Interviewer: The target is an SRPBCC family protein from Nocardioides: MRYAQTATTSAPVQRLWAAVIDVERWPEWMETYESVRRNQPGPLRPGHTAHVKQKGLAGGDWTVTEFDEGSVFSWENVKPGVRFVGRHAVAAEPSGGSRVMLSFEASGPLSGLVRLFYGRKVRAYLDIEAARLAAAAVKVA

The starting design is a 64-residue minibinder: MKLSEAVELLENEGTREEVLDYIRGFLRNPMEMTDEEIEDPLSKATIKHAAVIYAHAVRYKASQ

Folding the sequences together gives this model.
């Protein structure tokens, strides 16, 4: 299963990125999150983990697998029979402002059932989360 | 376990509930689902869907 969504904002890319990496604050902006609790102090980097709980989904620990400052971070949750990857990227718009690009992947022998049972919810959540992160980038202005 | 064997056990009324209970156990641990999170997809699953989970759960437990 794979799904991606984008949203644009008038905010500069640095402010959008700040919202994207401030993961423990996501529940303040995105109603799809119940909690995000980081397990290590300091700036996000590969190998750091966070416990993530979203409404109507199983909670679990996600491990940062990719981190390019100002550009992209990804994390994964690996369970028997299925691997989940969340990717979060930002870019400046040629016309001004910036965009956030979110993607979700589920792979492994059980991933087809994840798509069947949870595909609609996952797509709806990514649509909401892209819009809410874009809005959070301008809210403090 | 073969998918066809799992389907046969789920189609058989004498073994179906034992297989469903095994699936629930796997979804509870190691998949870390709550009882509400388990019953929603199971109430919607076809026999084929449940068989995929069961065959995987049996192989996983055998590897522990």
């Amino acid at each position: 299963m794979r799904y991606a969504q984008t949203a644009t904002t008038s905010a500069p890319v640095q402010r959008l990125w700040a919202a994207v990496i401030d993961v423990e604050r996501w529940p303040e902006w995105m109603e799809t999150y119940e909690s995000v609790r980081r397990n290590q102090p300091g700036p996000l980097r590969p190998g750091h983990t966070a416990h993530v709980k979203q409404k109507g989904l199983a909670g679990g620990d996600w491990t940062v697998t990719e981190f390019d400052e100002g550009s992209v971070f990804s994390w994964e949750n690996v369970k028997p029979g299925v691997r989940f990857v969340g990717r979060h990227a930002v870019a400046a718009e040629p016309s001004g402002g910036s965009r956030v690009m979110l993607s979700f992947e589920a792979s492994g022998p059980l991933s087809g059932l994840v798509r069947l049972f949870y595909g609609r919810k996952v797509r709806a959540y990514l649509d909401i989360e892209a819009a809410r992160l874009a809005a959070a980038a301008v809210k403090v202005a | 376990m073969k998918l066809s064997e799992a389907v046969e056990l789920l189609e058989n009324e004498g073994t179906r509930e034992e297989v469903l209970d095994y699936i629930r156990g796997f979804l509870r641990n190691p998949m870390e689902m709550t009882d509400e999170e388990i019953e929603d997809p199971l109430s919607k699953a076809t026999i084929k869907h449940a068989a995929v989970i069961y065959a995987h759960a049996v192989r996983y437990k055998a590897s522990q």

How does it sit?

Designer: All structures and binding changes here are computed predictions, not measurements. The binder's helix 2 gathers Phe26, Pro30 and Met31 around target Pro80. Binder Glu32, in the following loop, and Glu37, on helix 3, each pair with a target lysine. Helices 3 and 4 cover a hydrophobic helical patch formed by target Leu110, Leu113, Leu116 and Phe117.

Interviewer: What do binder substitutions Glu37Tyr and Val52Ile do in the first trial?

Designer: Glu37 forms a salt bridge with target Lys53 and touches target Ala58, while Val52, on helix 4, rests against target Leu113. The pair is predicted to diminish binding greatly, leaving no reliable pose. Losing the charge pairing or crowding the leucine could be responsible.

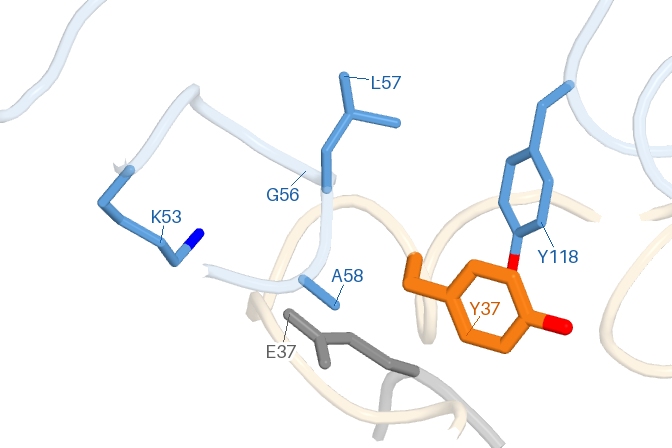
Glu37Tyr overlaid on the earlier pose near target Lys53 and Ala58, with the old side chain gray, the new one orange and target residues blue. Here and below, any dashes link polar atoms that lie close in one sampled model; the discussion ignores those that don't recur across predictions.

Interviewer: And Glu32Gln with Val52Gly?

Designer: Glu32 pairs with target Lys79, and Val52 meets target Leu113. This trial is computed to be strongly unfavorable, and the binder's placement becomes uncertain. Glutamine lacks the charge, while glycine removes a hydrophobic side chain and tends to loosen helices, so both may contribute.

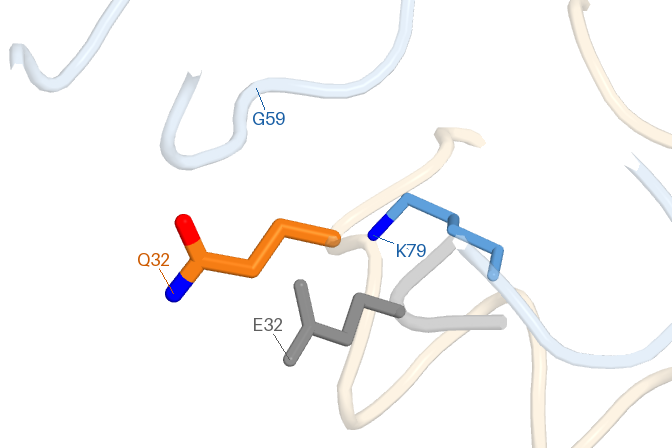
Glu32Gln overlaid on the earlier pose, beside target Gly59 and Lys79.

Interviewer: What about Glu37Asp and Val52Ala?

Designer: Glu37 reaches target Lys53 and Ala58, and Val52 covers target Leu113. Shortening both is predicted to diminish binding sharply, with no dependable pose. Aspartate keeps the charge, so lost reach or lost hydrophobic contact may be the problem.

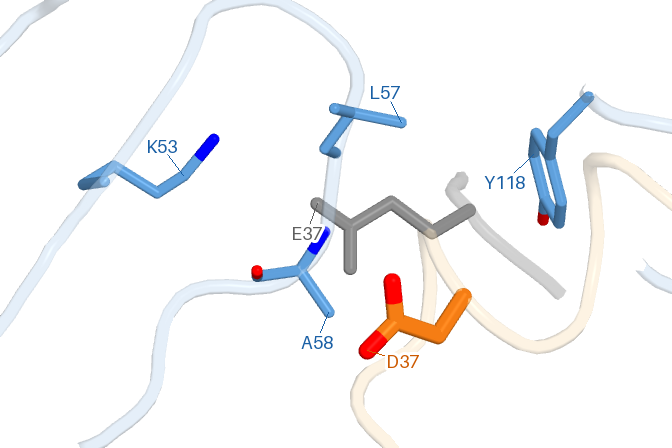
Glu37Asp overlaid on the earlier pose, near target Lys53 and Ala58.

Interviewer: How do Lys44Glu and Ala45Pro fare?

Designer: Lys44, on helix 3, only grazes target Phe117, while loop residue Ala45 lies against that ring. The combination is computed to be highly unfavorable. No trustworthy pose emerges to explain why, though the charge reversal or proline's restricted backbone might disturb the connection to helix 4.

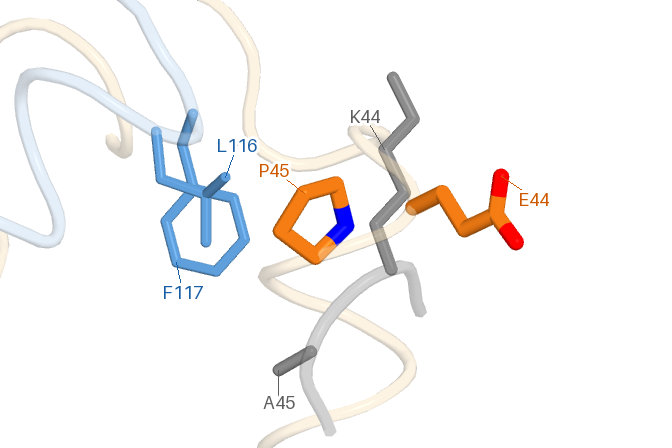
Lys44Glu and Ala45Pro overlaid on the earlier pose, by target Leu116 and Phe117.

Interviewer: What happens with Glu32Ala and Pro41Tyr?

Designer: Glu32 has its salt bridge to target Lys79, and Pro41, on helix 3, touches target Phe117. Binding is predicted to diminish greatly, and the pose is unresolved. Alanine cannot make the bridge, and tyrosine may be too bulky for its spot.

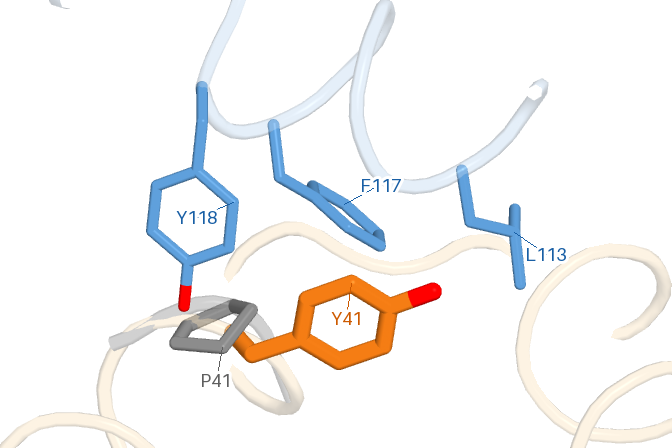
Pro41Tyr overlaid on the earlier pose, near target Leu113, Phe117 and Tyr118.

Interviewer: And Met31Phe with His49Pro?

Designer: Met31 lies against target Lys79 and Pro80, while His49, on helix 4, contacts target Leu113, Leu116 and Phe117. The pair is predicted to boost binding, making this the best design so far.

Phe31 nestles among target Ala58, Lys79 and Val82, and Pro49 touches target Leu113 and Phe117. Binder Glu32 trades its salt bridge for a hydrogen bond to target His51, and the backbones of Phe31 and Glu32 both hydrogen-bond to that of target Gly59. Binder Pro30 gains a backbone hydrogen bond to target Lys79, while Glu37 leaves target Ala58. The aromatic ring may fill its site better, and proline may suit the early part of a helix, but neither substitution can be credited alone.

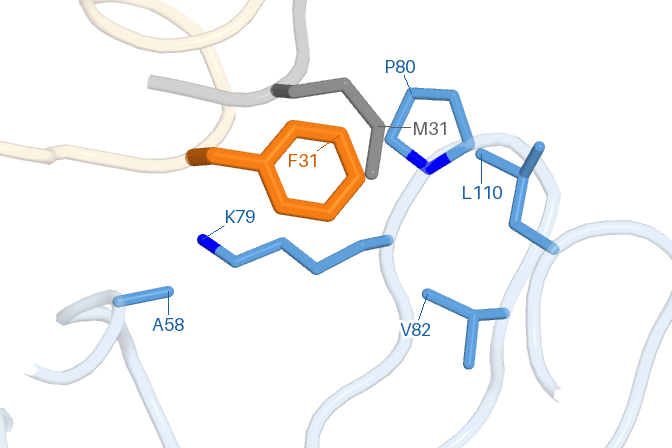
Met31Phe among target Ala58, Lys79, Pro80 and Val82.

Interviewer: From that design, what do Pro30Leu and Glu37Pro do?

Designer: Pro30 touches target Pro80 and bonds to target Lys79. Glu37 bridges to target Lys53 and hydrogen-bonds to the backbone of target Gly56, though it lies near the binder's similarly charged Glu34. The trial is computed to be very unfavorable, without a credible pose. Proline at 37 would sacrifice those polar contacts and could distort helix 3.

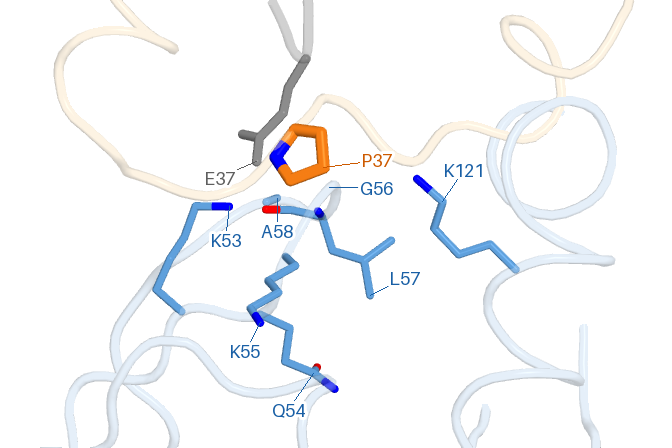
Glu37Pro overlaid on the earlier pose, near target Lys53 and Gly56.

Interviewer: What about Phe31Lys and Val52Phe?

Designer: Phe31 sits among target Ala58, Lys79 and Val82, and Val52 against target Leu113. These substitutions are predicted to diminish binding severely, leaving the placement unclear. A positive charge beside target Lys79 is plausibly costly, as is a large ring in valine's space.

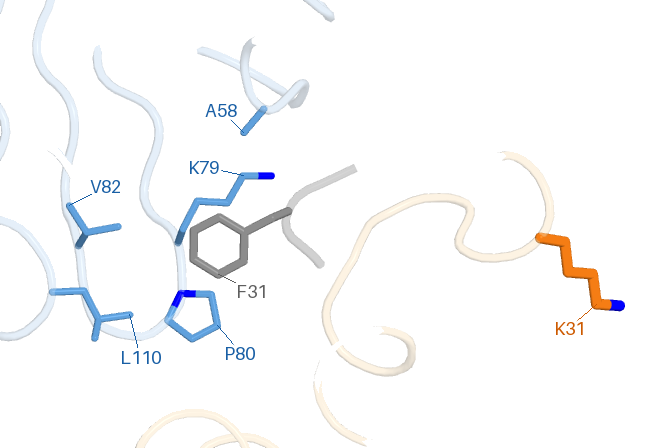
Phe31Lys overlaid on the earlier pose, among target Ala58, Lys79 and Val82.

Interviewer: And Glu32Ile with Val52Leu?

Designer: Glu32 hydrogen-bonds to target His51 and Gly59, while Val52 still meets target Leu113. The result is computed to be strongly unfavorable, with no reliable arrangement. Isoleucine's side chain cannot hydrogen-bond to the histidine, and leucine may fit differently from the more compact valine.

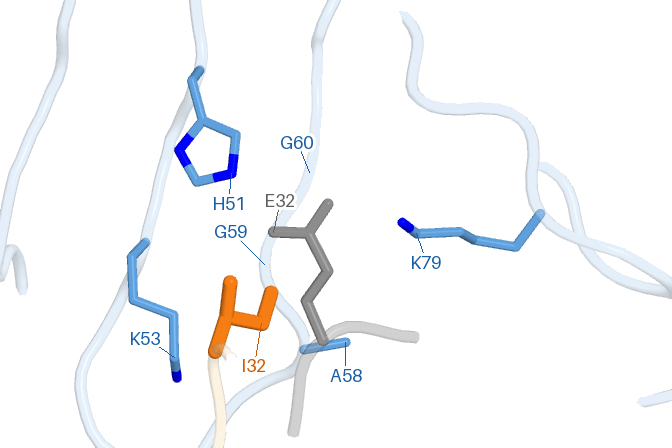
Glu32Ile overlaid on the earlier pose, near target His51, Gly59 and Lys79.

Interviewer: How do His56Trp and Tyr60Leu fare?

Designer: Both positions are on helix 4, with His56 against target Pro109 and Leu110, and Tyr60 against target Pro80. Binding is predicted to diminish greatly, and no convincing pose remains. Tryptophan might crowd its neighbors, while leucine gives up an aromatic face, which often suits proline.

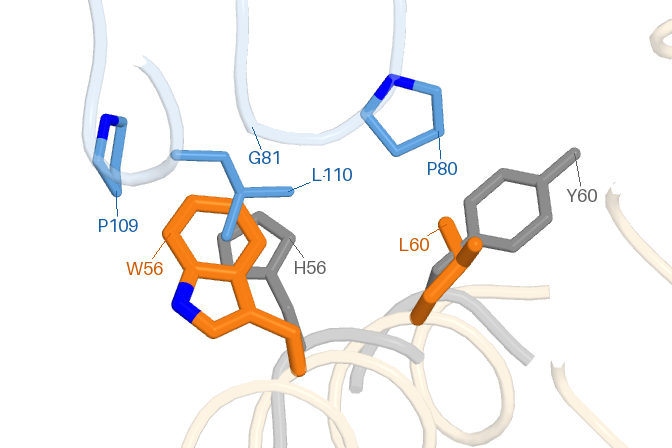
His56Trp and Tyr60Leu overlaid on the earlier pose, by target Pro80, Pro109 and Leu110.

Interviewer: What comes of Pro30Asn and Pro41Leu?

Designer: Pro30 contacts target Lys79 and Pro80, and Pro41 contacts target Phe117. This pair is computed to be favorable, so both join the best design so far. Asn30 stays on target Pro80, though the backbone hydrogen bond is absent here. Leu41 and now binder Lys44 rest on target Phe117. Binder Glu37 loses its bond to target Gly56 but moves clear of binder Glu34, and Pro49 leaves target Leu113. Better coverage of the target's ring or a less constrained helical backbone could explain the gain.

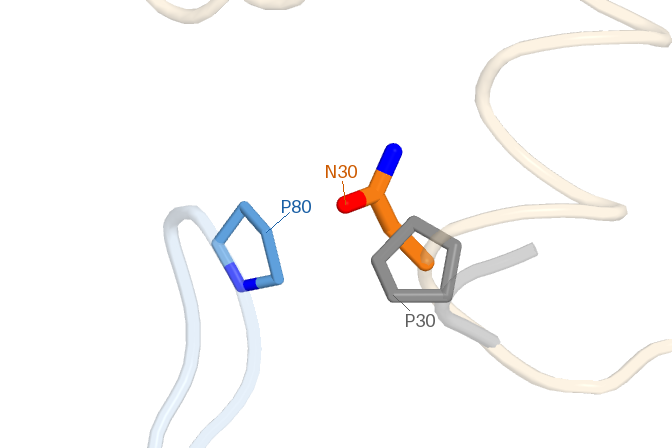
Pro30Asn beside target Pro80.

Interviewer: And Phe31Leu with Glu37Trp?

Designer: Here Phe31 touches target Lys79 and Val82, while Glu37 pairs with target Lys53 and lies against target Gly56. The trial is predicted to diminish binding sharply, and the pose is uncertain. Losing the salt bridge, the ring at 31, or both may account for it.

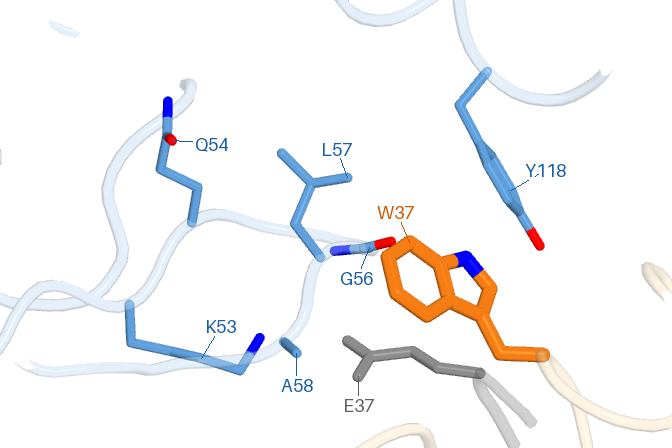
Glu37Trp near target Lys53, Gly56 and Tyr118.

Interviewer: What about Tyr54Phe and His56Gln?

Designer: Tyr54, on helix 4, has no persistent target contact. His56 touches target Gly81 and Leu110, hydrogen-bonding to the glycine's backbone. The combination is computed to be unfavorable. Gln56 keeps both neighbors without that bond. Binder Glu32 also loses its backbone bond to target Gly59, and Leu41 slips off target Phe117. Together these losses may explain the decline.

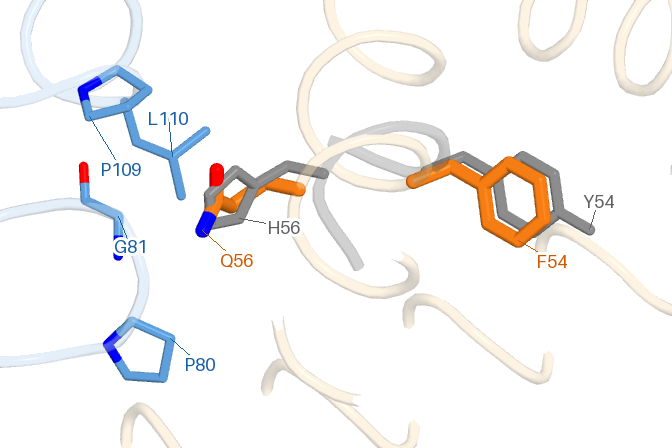
His56Gln and Tyr54Phe, shown with target Gly81 and Leu110.

Interviewer: And Gly25Val with His56Gln?

Designer: Gly25, on helix 2, makes no lasting contact with the target, and His56 meets target Gly81 and Leu110. Binding is predicted to diminish greatly. Without a dependable pose the contacts offer no explanation, though valine might crowd the binder's own fold.

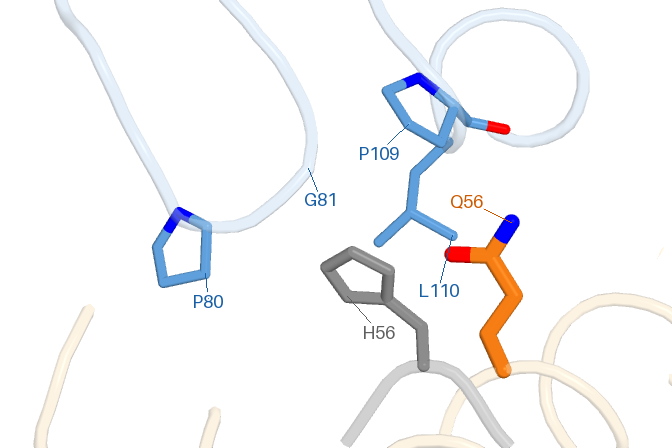
His56Gln overlaid on the earlier pose, near target Gly81 and Leu110.

Interviewer: And Ala55Val with His56Gln?

Designer: Ala55, on helix 4, has no consistent target partner, while His56 again starts against target Gly81 and Leu110. This pair is predicted to boost binding, and both enter the best design so far. Gln56 rests on target Pro109 and Leu110, giving up the hydrogen bond, and Val55 still has no steady contact. Binder Pro49 regains target Leu113, Ala45 leaves target Phe117, and Glu32 loses its backbone bond to target Gly59.

These contacts do not clearly explain the gain. Since His56Gln also appears in two unfavorable trials, its partner seems to matter, and Val55 may adjust the binder's internal packing.

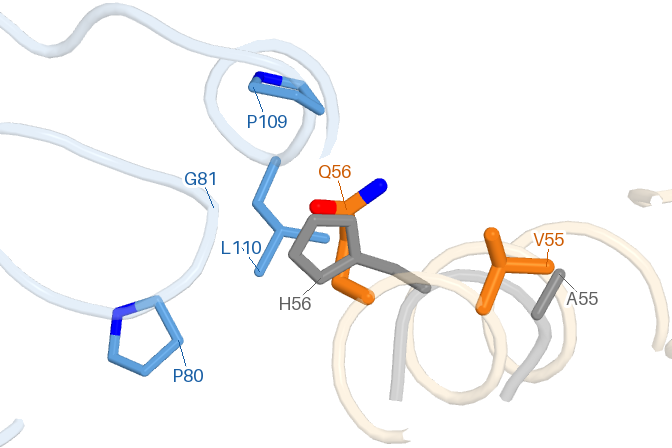
His56Gln and Ala55Val, shown with target Pro109 and Leu110.

Interviewer: What do Phe31Ile and Pro49Trp do?

Designer: Phe31 contacts target Ala58, Gly59, Lys79 and Val82, and Pro49 covers target Leu113 and Phe117. The trial is computed to be highly unfavorable. The binder adopts a different pose, with Ile31 on target Gly112 and Leu113. Trp49 meets target Lys79, Pro80 and Leu110, hydrogen-bonding to the proline's backbone. The two positions roughly exchange sites, suggesting that the new shapes fit the earlier arrangement poorly.

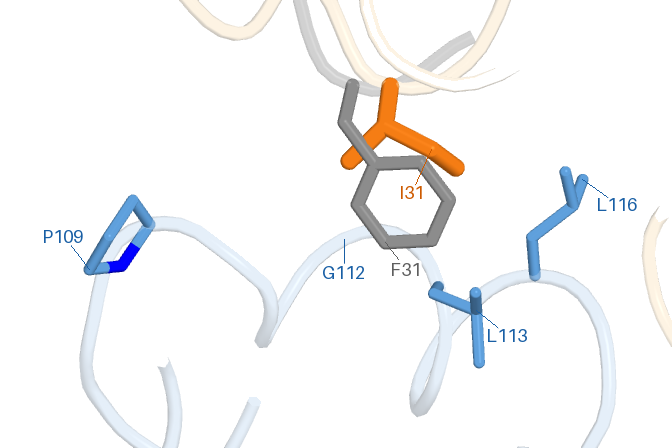
Phe31Ile near target Gly112 and Leu113, with the old binder overlaid on the new pose.

Interviewer: How about Phe31His and Val52Ala?

Designer: Phe31 occupies the site by target Ala58, Lys79 and Val82, and Val52 leans on target Leu113. Replacing both is predicted to diminish binding severely. His31 touches and hydrogen-bonds to target Lys79 and Pro80, while Ala52 only brushes target Leu110 and Leu113. Binder Asn30 loses a backbone bond to target Lys79, Met33 leaves target Ala58, and Leu41 leaves target Tyr118. The new polar contacts apparently cannot repay the lost hydrophobic packing.

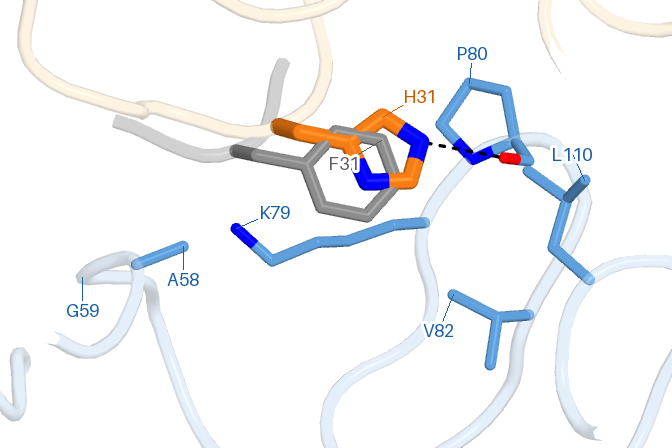
Phe31His among target Ala58, Lys79, Pro80 and Val82.

Interviewer: And Gln56Leu with Tyr60Thr?

Designer: Gln56 touches target Pro109 and Leu110, and Tyr60 touches target Pro80. This is computed to be unfavorable. Leu56 lies against target Gly81 and Leu110, while Thr60 still reaches target Pro80, perhaps covering it less well than a ring does.

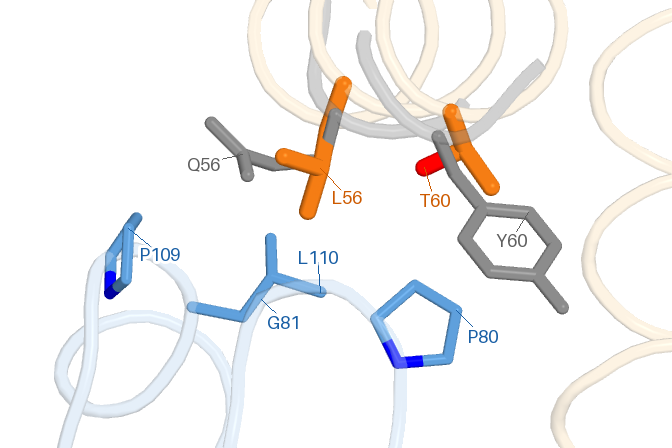
Gln56Leu and Tyr60Thr near target Pro80, Gly81, Pro109 and Leu110.

Interviewer: Which design is best overall?

Designer: The one carrying Pro30Asn, Met31Phe, Pro41Leu, His49Pro, Ala55Val and His56Gln. It has a confidently modelled interface and is computed to be far more favorable than the start: MKLSEAVELLENEGTREEVLDYIRGFLRNNFEMTDEEIEDLLSKATIKPAAVIYVQAVRYKASQ

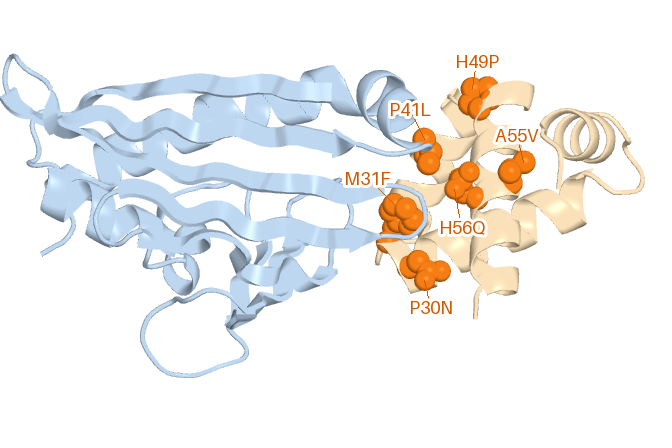
The final complex, with the target pale blue, the binder pale orange and side chains that differ from the start as orange spheres.

Interviewer: What does this target want from a binder?

Designer: Every trial pairs two substitutions, so individual preferences are inferences. The predictions favor a nonpolar aromatic ring at binder position 31, against target Ala58, Lys79 and Val82, with its backbone bonded to target Gly59. They favor glutamates at 32 and 37 to reach target His51 and Lys53.

The target's hydrophobic patch, including Leu113, Phe117 and Tyr118, is covered by binder Leu41, Lys44, Pro49, Val52 and Ile53. Binder Phe26, Asn30 and Tyr60 surround target Pro80, while Gln56, favored alongside Val55, meets target Pro109 and Leu110.

The predictions argue against replacing Phe31 with aliphatic or polar residues, altering either glutamate, resizing Val52 or removing the ring at 60. Every trial containing one of those changes is computed to be unfavorable.